# Substitutions in a minibinder against an AbiEi family antitoxin

The target was a type IV toxin-antitoxin system AbiEi family antitoxin from Actinomycetes.

Target sequence: MATGYYAAVPDDRVGSTWLPELEPTALGIAAADEGIESVALIGLSAARVHGAIPRALAVAVVAASRHRSTLQLADRPATVYFVRRNVDKLDLQRHRWDLGTGWITGVEQTVLDLVARPELGGLPDEAWSAAHALMPRADRGLLTQLAVAQRRTSALHRLLEAI

Starting binder sequence: SREEGERLIEEARRRGRALLADLRREYGPARMNDRHDRRFEDILERFREDFRRGRIDLAELRDDLDFLVFVLGYWPAPQ

This is the structural model for those sequences.
Amino acid sequence: MATGYYAAVPDDRVGSTWLPELEPTALGIAAADEGIESVALIGLSAARVHGAIPRALAVAVVAASRHRSTLQLADRPATVYFVRRNVDKLDLQRHRWDLGTGWITGVEQTVLDLVARPELGGLPDEAWSAAHALMPRADRGLLTQLAVAQRRTSALHRLLEAI
Amino acid sequence: SREEGERLIEEARRRGRALLADLRREYGPARMNDRHDRRFEDILERFREDFRRGRIDLAELRDDLDFLVFVLGYWPAPQ
Repeated sequence: MATGYYAAVPDDRVGSTWLPELEPTALGIAAADEGIESVALIGLSAARVHGAIPRALAVAVVAASRHRSTLQLADRPATVYFVRRNVDKLDLQRHRWDLGTGWITGVEQTVLDLVARPELGGLPDEAWSAAHALMPRADRGLLTQLAVAQRRTSALHRLLEAI
Repeated sequence: SREEGERLIEEARRRGRALLADLRREYGPARMNDRHDRRFEDILERFREDFRRGRIDLAELRDDLDFLVFVLGYWPAPQ
């Protein structure tokens, strides 16, 4: 149960068993602690929002400034992984859901994070598959620049050789 | 030395500019354009600054420059 992000149910869902999407829910939990500008969806969660994973996930991955233990949600069988990271160093874009907006990593940053730490969220094969699915949309110059800036050139090298 | 690093950087710049020009001729301006040239120069300057500030040593600089020239071959967008 996440406070703040469940403040409104869409009018067509009043009185139902409607549940918000996991990704904005997880982001809202982190934002309630740290503020919206200090948190972002990354990895598998950003890939899901970008449409690279065609199914709902039981996990979400959120970048936040403070260390936090993995959170098991009380009202659904879903887990939120928190990654301690300075979001000011990430390539972010705004995303809008019905109940609010928040930061997600852009396509290139999402690819880089998926291949640099495929274990985050406990679905490493899905992370690699999502990275491959996103590559046709990725600007390879920007991807290179991010990898250099973030000291992740080895991970990018491995991805490029696999495609 | 600082002089050796600058020579490596200028050699990589020459090689990278030549490769970008070749790629532009092969793939056309829609797939390889001035934005790629600017990106290459920005990344090169990042390596130079890291070297000048001691964040990387000469061997690391050489490896980073080799990676940059290698990756240019992957920059033309598919399609």

Every structure and effect on binding described here came from computation rather than experiment.

## 1. R35G, F47H and I56W

If R35G, F47H and I56W were made in the starting binder, binding would probably be severely compromised. Binder R35 had formed a salt bridge with target D139, F47 had rested on target V148, and loop residue I56 had grazed target R151. The variant could not be placed reliably on the target. Lost charge, added polarity and extra bulk were all possible causes, and the starting design remained the running best.

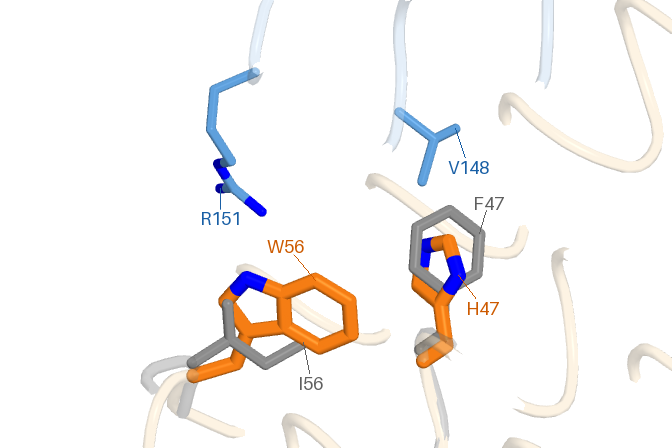
F47H and I56W overlaid on the earlier pose near target V148 and R151, with old side chains gray, new ones orange and target residues blue. Only one of the repeated predictions is pictured each time, with dashes for its possible hydrogen bonds; the text counts only contacts that most of the models share.

## 2. R35K, F47R and F70R

The binder with R35K, F47R and F70R was predicted to fall far short of the running best. Lysine preserved the charge that had paired with target D139, but arginines replaced the rings lying against target V148 and H157. No dependable binding mode emerged. Burying charge in place of phenylalanine may have been costly, although no substitution was isolated.

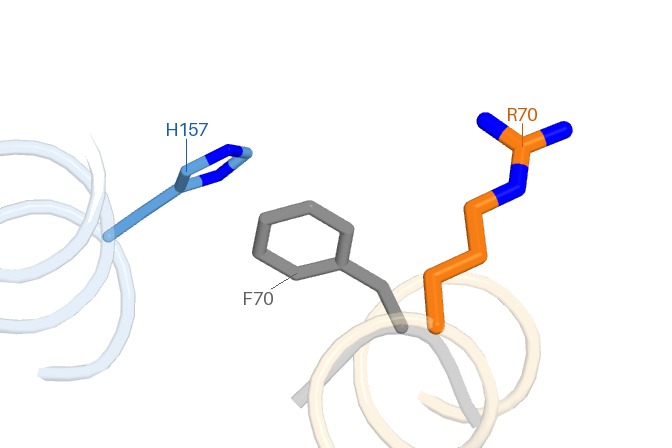
F70R overlaid on the earlier pose beside target H157.

## 3. I43Q, F47W and D64E

Benchmarked against the running best, the design with I43Q, F47W and D64E ranked much lower for predicted binding. Binder I43 had contacted target T144 and Q145, F47 had met target V148, and D64 had formed a salt bridge with target R151. Polarity, bulk and reach changed together, and the modelled complex was too uncertain to separate their effects.

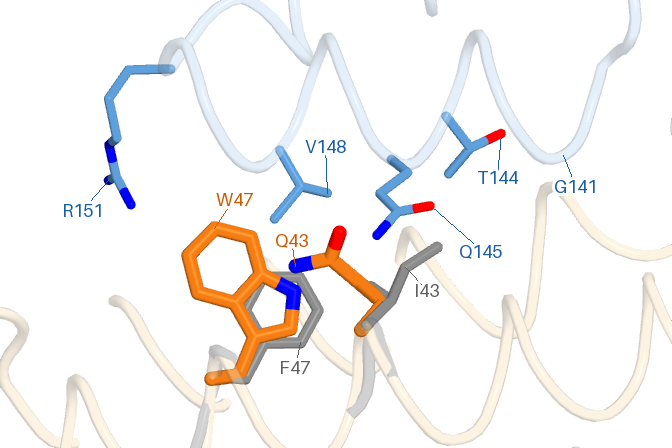
I43Q and F47W overlaid on the earlier pose near target T144, Q145, V148 and R151.

## 4. D42Y

D42Y, when placed in the running best, seemed inconsequential for predicted binding. The aspartate on binder helix 2 had only brushed target Q145, whereas tyrosine lay against it. The added contact brought no evident benefit, suggesting a peripheral position, and the substitution was not kept.

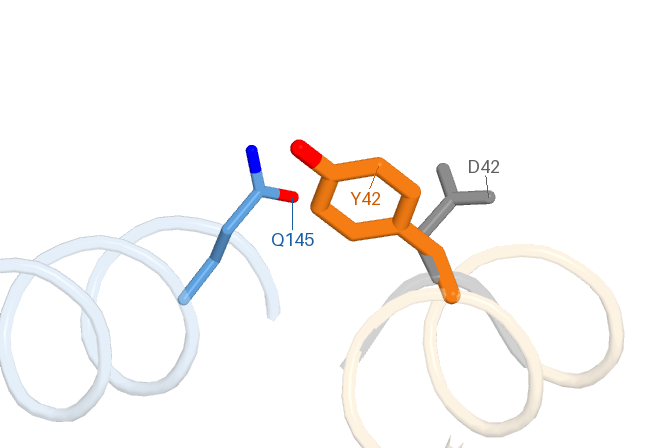
D42Y beside target Q145.

## 5. F67N

F67N shifted predicted binding strongly in the favorable direction. On binder helix 3, phenylalanine had rested against target T153, L156 and H157. Asparagine gave up L156 but hydrogen-bonded to T153 and H157 and also touched target S154, so its small amide may have suited these polar neighbors. Elsewhere, binder R39 exchanged packing against target Q145 for a salt bridge with target D139, and binder I56 and E60 settled against target R151. This design became the running best.

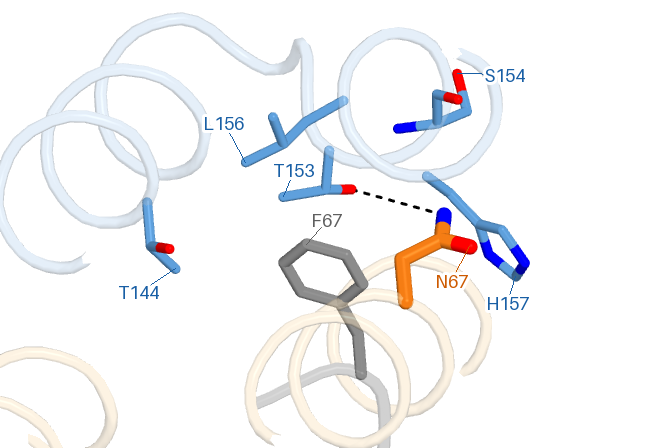
F67N among target T153, S154, L156 and H157.

## 6. F70D

If F70D were made in the running best, binding would probably be greatly weakened. The ring on binder helix 3 had lain against target H157 and E161, and the variant had no reliable placement. Aspartate removed that packing surface and may also have been repelled by the target glutamate.

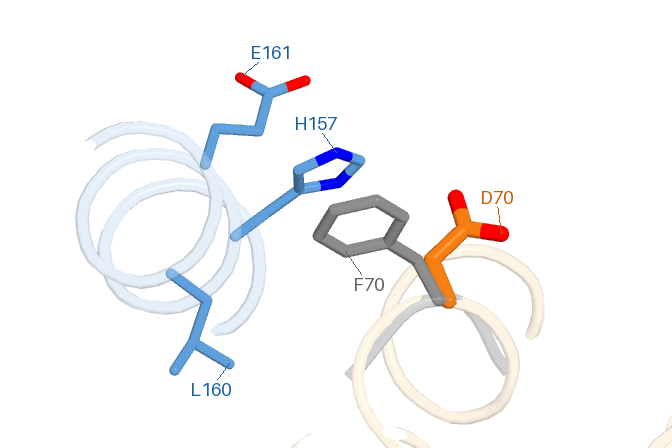
F70D overlaid on the earlier pose near target H157, L160 and E161.

## 7. I56L, D64L and N67Y

The binder with I56L, D64L and N67Y underperformed the running best by a wide margin in predicted binding. Binder L64 made no lasting contact, forfeiting the salt bridge to target R151 and a hydrogen bond to target T153. Binder Y67 leaned on target V148 and T153 without the asparagine's hydrogen bonds, and L56 only skimmed target R151. Loss of this polar network was a plausible cause, though no single substitution could be blamed.

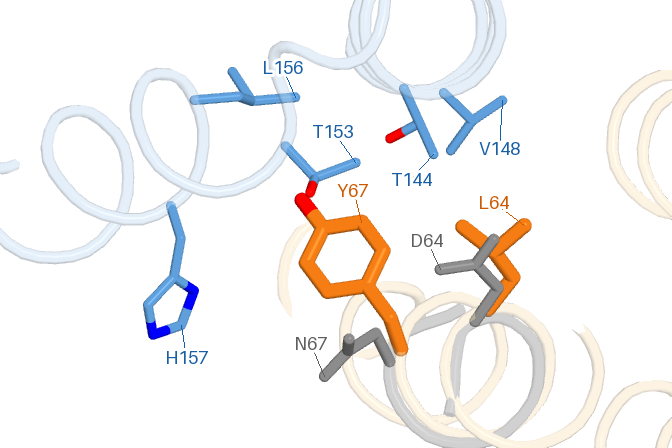
N67Y and D64L near target V148, T153 and H157, with the old binder overlaid on the new pose.

## 8. F70Y

Compared with the running best, the F70Y variant ranked far lower for computed binding. Phenylalanine had contacted target H157 and E161, but tyrosine held no consistent contact and the binder shifted on the target. The site apparently had difficulty accommodating even an added hydroxyl.

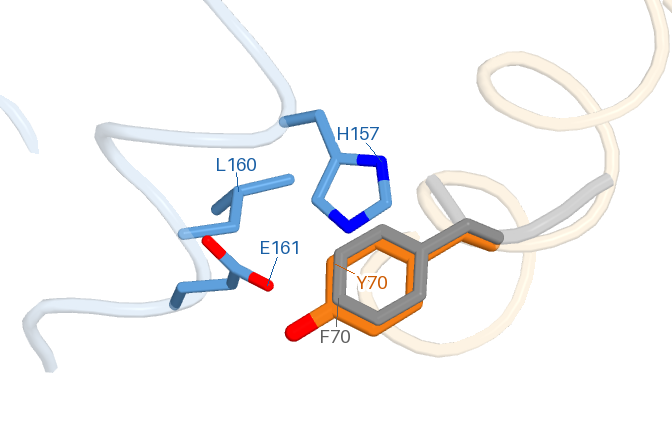
F70Y with target H157, L160 and E161.

## 9. R46I

It seemed that R46I, placed in the running best, was unfavorable to predicted binding. Arginine on binder helix 2 had reached target A149, while the shorter, branched isoleucine met target V148. Binder N67 traded its hydrogen bond to target T153 for one to target S154, binder E60 left target R151, and binder R39 regained packing against target Q145. These mixed changes did not clearly explain the decline.

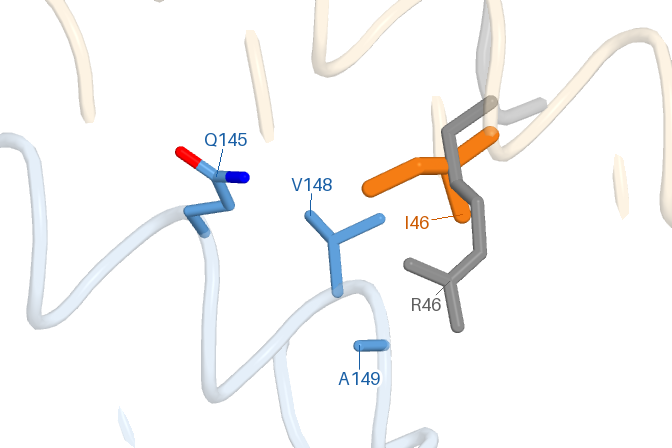
R46I near target Q145, V148 and A149.

## 10. W75S

W75S shifted modelled binding sharply for the worse. The tryptophan on binder helix 3 had covered target R140, G141 and T144, hydrogen-bonding to T144 and the R140 backbone. No credible complex was obtained with serine, which was probably too small to cover the surface left open by the target glycine.

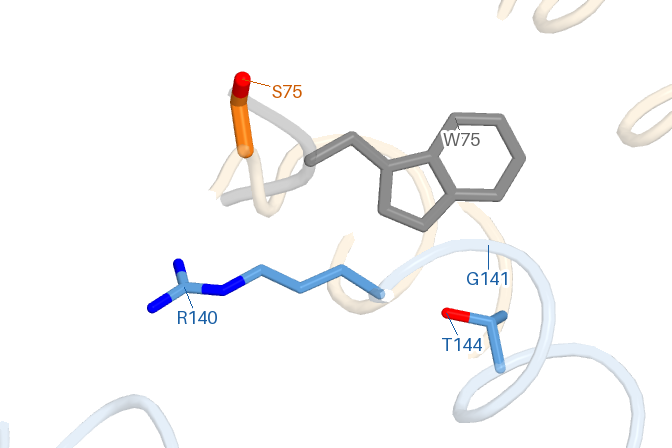
W75S overlaid on the earlier pose at target R140, G141 and T144.

## 11. D64E

If D64E were made alone, binding would be expected to suffer badly. The aspartate on binder helix 3 had both paired with target R151 and hydrogen-bonded to target T153. Glutamate kept the charge, yet the binder's position became uncertain. Its extra methylene may have carried the carboxylate beyond the spot where it could serve both partners.

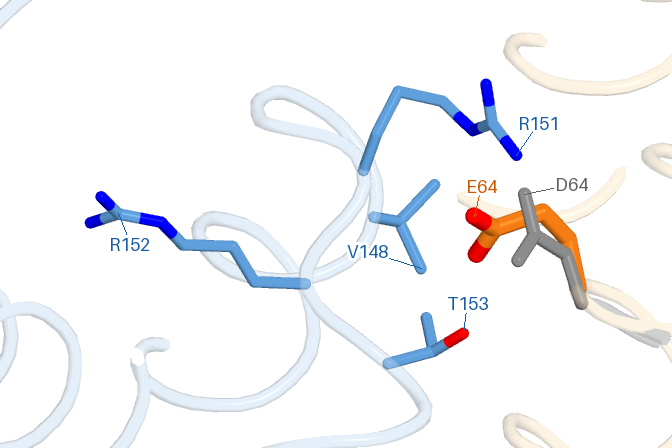
D64E overlaid on the earlier pose near target V148, R151, R152 and T153.

## 12. Y74D

The binder with Y74D was predicted to bind far less well than the running best. Tyrosine on binder helix 3 had contacted target L160 and made a backbone hydrogen bond with target R140. The variant lacked a well-defined binding mode, perhaps because a short, charged side chain was a poor partner for leucine.

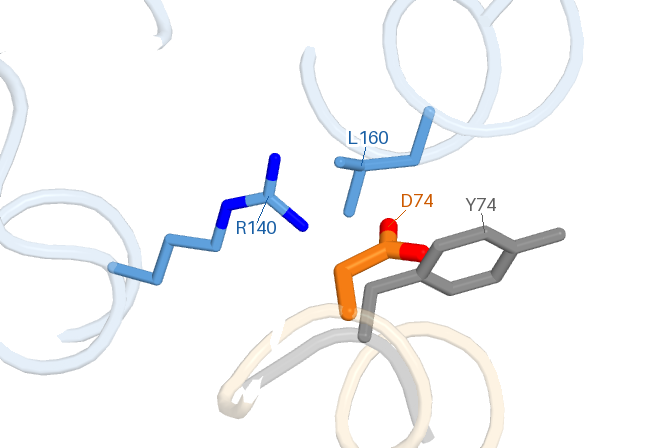
Y74D overlaid on the earlier pose near target R140 and L160.

## 13. P78Y

Benchmarked against the running best, the P78Y variant ranked much lower for predicted binding. Proline in the binder's terminal loop had made only glancing contact with target R140, and the variant could not be positioned with confidence. So slight a contact did not explain the loss, although proline's compactness or rigidity may have mattered.

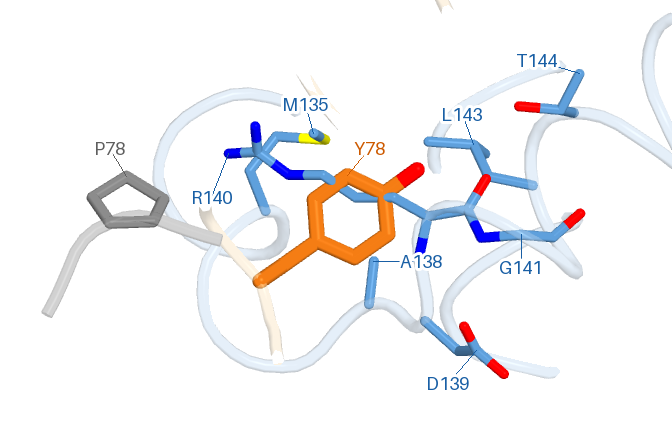
P78Y overlaid on the earlier pose near target M135, A138, D139 and R140.

## 14. R46S, Y74F and P76V

Together, R46S, Y74F and P76V appeared highly unfavorable to modelled binding. Binder R46 had contacted target A149, Y74 had engaged target R140 and L160, and loop residue P76 had grazed target R140. With no trustworthy model of the new complex, the effects of shortening the arginine, removing the hydroxyl and replacing the proline could not be distinguished.

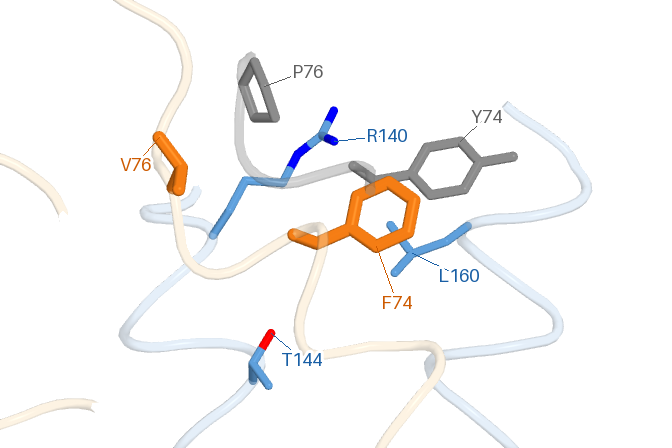
Y74F and P76V with target R140, T144 and L160.

## 15. R46I, F47L and N67F

R46I, F47L and N67F, when placed in the running best, favorably shifted predicted binding. Binder I46 lay against target Q145 instead of A149, and L47 kept the contact with target V148 using a smaller side chain. The restored F67 again covered target T153, L156 and H157, giving up the asparagine's hydrogen bonds. Binder R39 lost its salt bridge to target D139 and resumed packing against target Q145.

R46I alone had ranked lower, and F67 had earlier trailed N67, so the gain presumably came from F47L or from the combination. Leucine may have let the helices seat more comfortably around target V148, but it was never tested alone. This design became the running best.

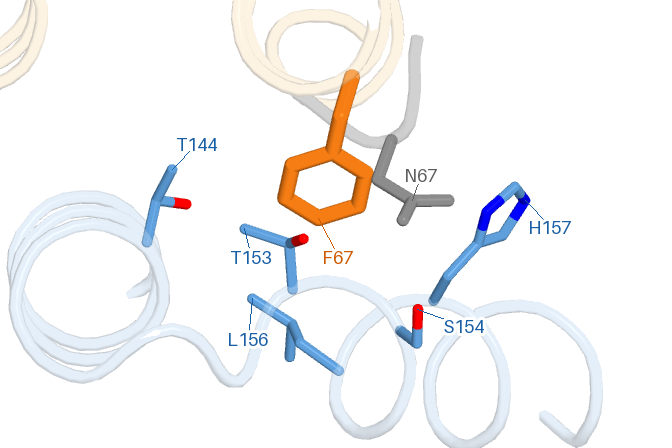
N67F among target T153, S154, L156 and H157.

## 16. W75N

If W75N were made in the new running best, binding would probably be severely impaired. Binder W75 had retained its packing and hydrogen bonds around target R140, G141 and T144, and the variant found no reliable placement. Asparagine, like serine, can form hydrogen bonds, which suggested that this ability was insufficient without the indole's size and shape.

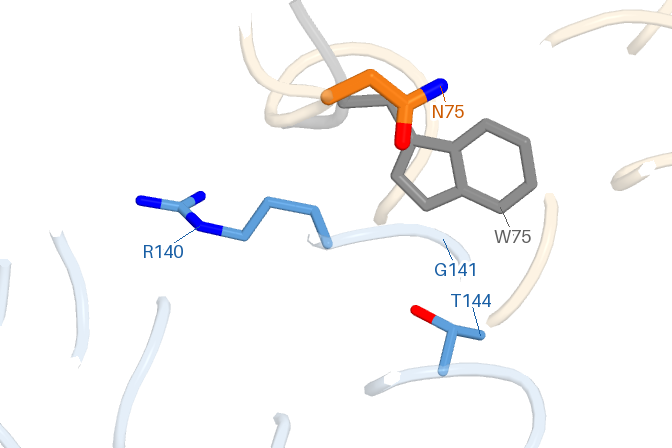
W75N at target R140, G141 and T144.

## 17. D42P, I56A and F67W

The binder with D42P, I56A and F67W fell far below the running best in predicted binding. Binder D42 had brushed target Q145, I56 had leaned on target R151, and F67 had covered target T153, L156 and H157. The new arrangement was uncertain. Proline could have disrupted helix 2, alanine could have lost packing, or tryptophan could have crowded its site.

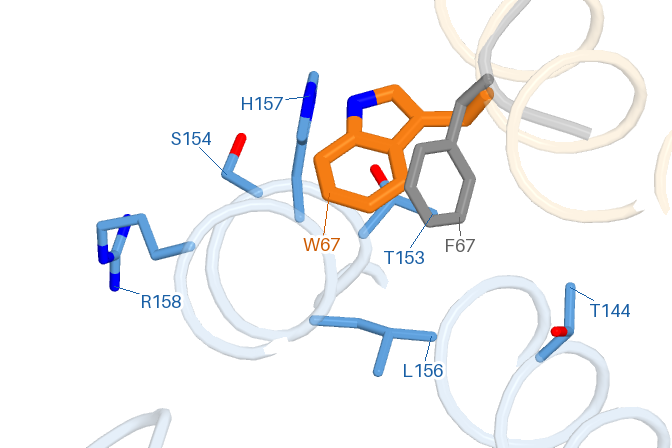
F67W overlaid on the earlier pose near target T153, S154, L156 and H157.

## 18. M32F, R39N and W75F

Set against the running best, the design with M32F, R39N and W75F ranked far lower for computed binding. Binder loop residue M32 had lacked a persistent contact, whereas R39 had stretched along target G141, L142 and Q145, hydrogen-bonding to the last. No convincing complex emerged. Asparagine's shorter reach, or phenylalanine's inability to replace the W75 hydrogen bonding near target R140 and T144, could have contributed, but neither was isolated.

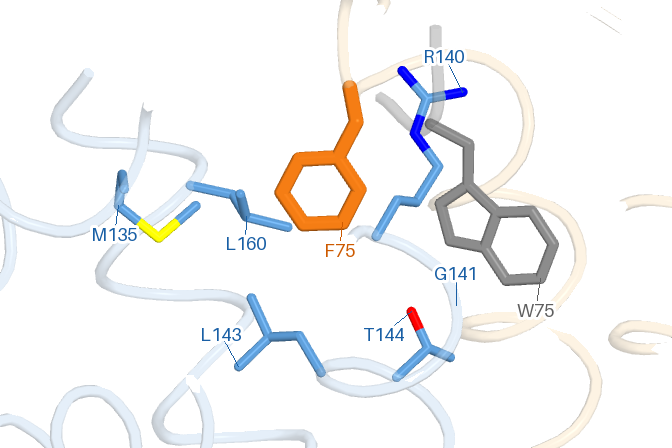
W75F near target R140, G141, L143 and T144.

## The best design and what the target favored

Design 15 was the best overall, with a confidently modelled interface and much better predicted binding than the start. Because position 67 had reverted to phenylalanine, it differed from the starting binder only by R46I and F47L.

Final binder sequence: SREEGERLIEEARRRGRALLADLRREYGPARMNDRHDRRFEDILEILREDFRRGRIDLAELRDDLDFLVFVLGYWPAPQ

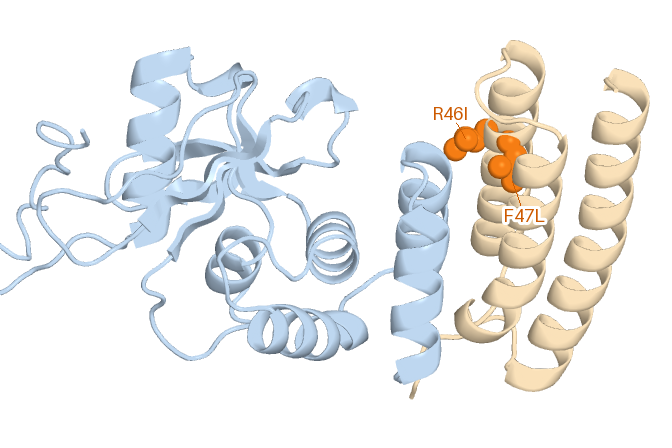
The final complex, with the target pale blue, the binder pale orange and the side chains changed by R46I and F47L as orange spheres.

The predictions favored two binder helices laid against the largely helical target surface from R140 to L160. On binder helix 2, the best arrangement combined a long, hydrogen-bonding R39 with aliphatic side chains at 43, 46 and 47 against target T144, Q145 and V148. Binder I56 added packing against target R151 from the loop.

On binder helix 3, single substitutions supported a short carboxylate at 64 for target R151 and T153, phenylalanine at 70 for target H157, tyrosine at 74 for target L160, and tryptophan at 75 for target R140, G141 and T144. Position 67 accepted either hydrogen-bonding asparagine or nonpolar phenylalanine, with the latter faring best alongside I46 and L47.

The predictions disfavored lengthening binder D64, adding a hydroxyl at 70, placing aspartate at 70 or 74, shrinking W75 to a small polar residue, and replacing P78 with tyrosine. Histidine, arginine or tryptophan at 47, and tyrosine or tryptophan at 67, also appeared only in poorly ranked designs, though always together with other substitutions.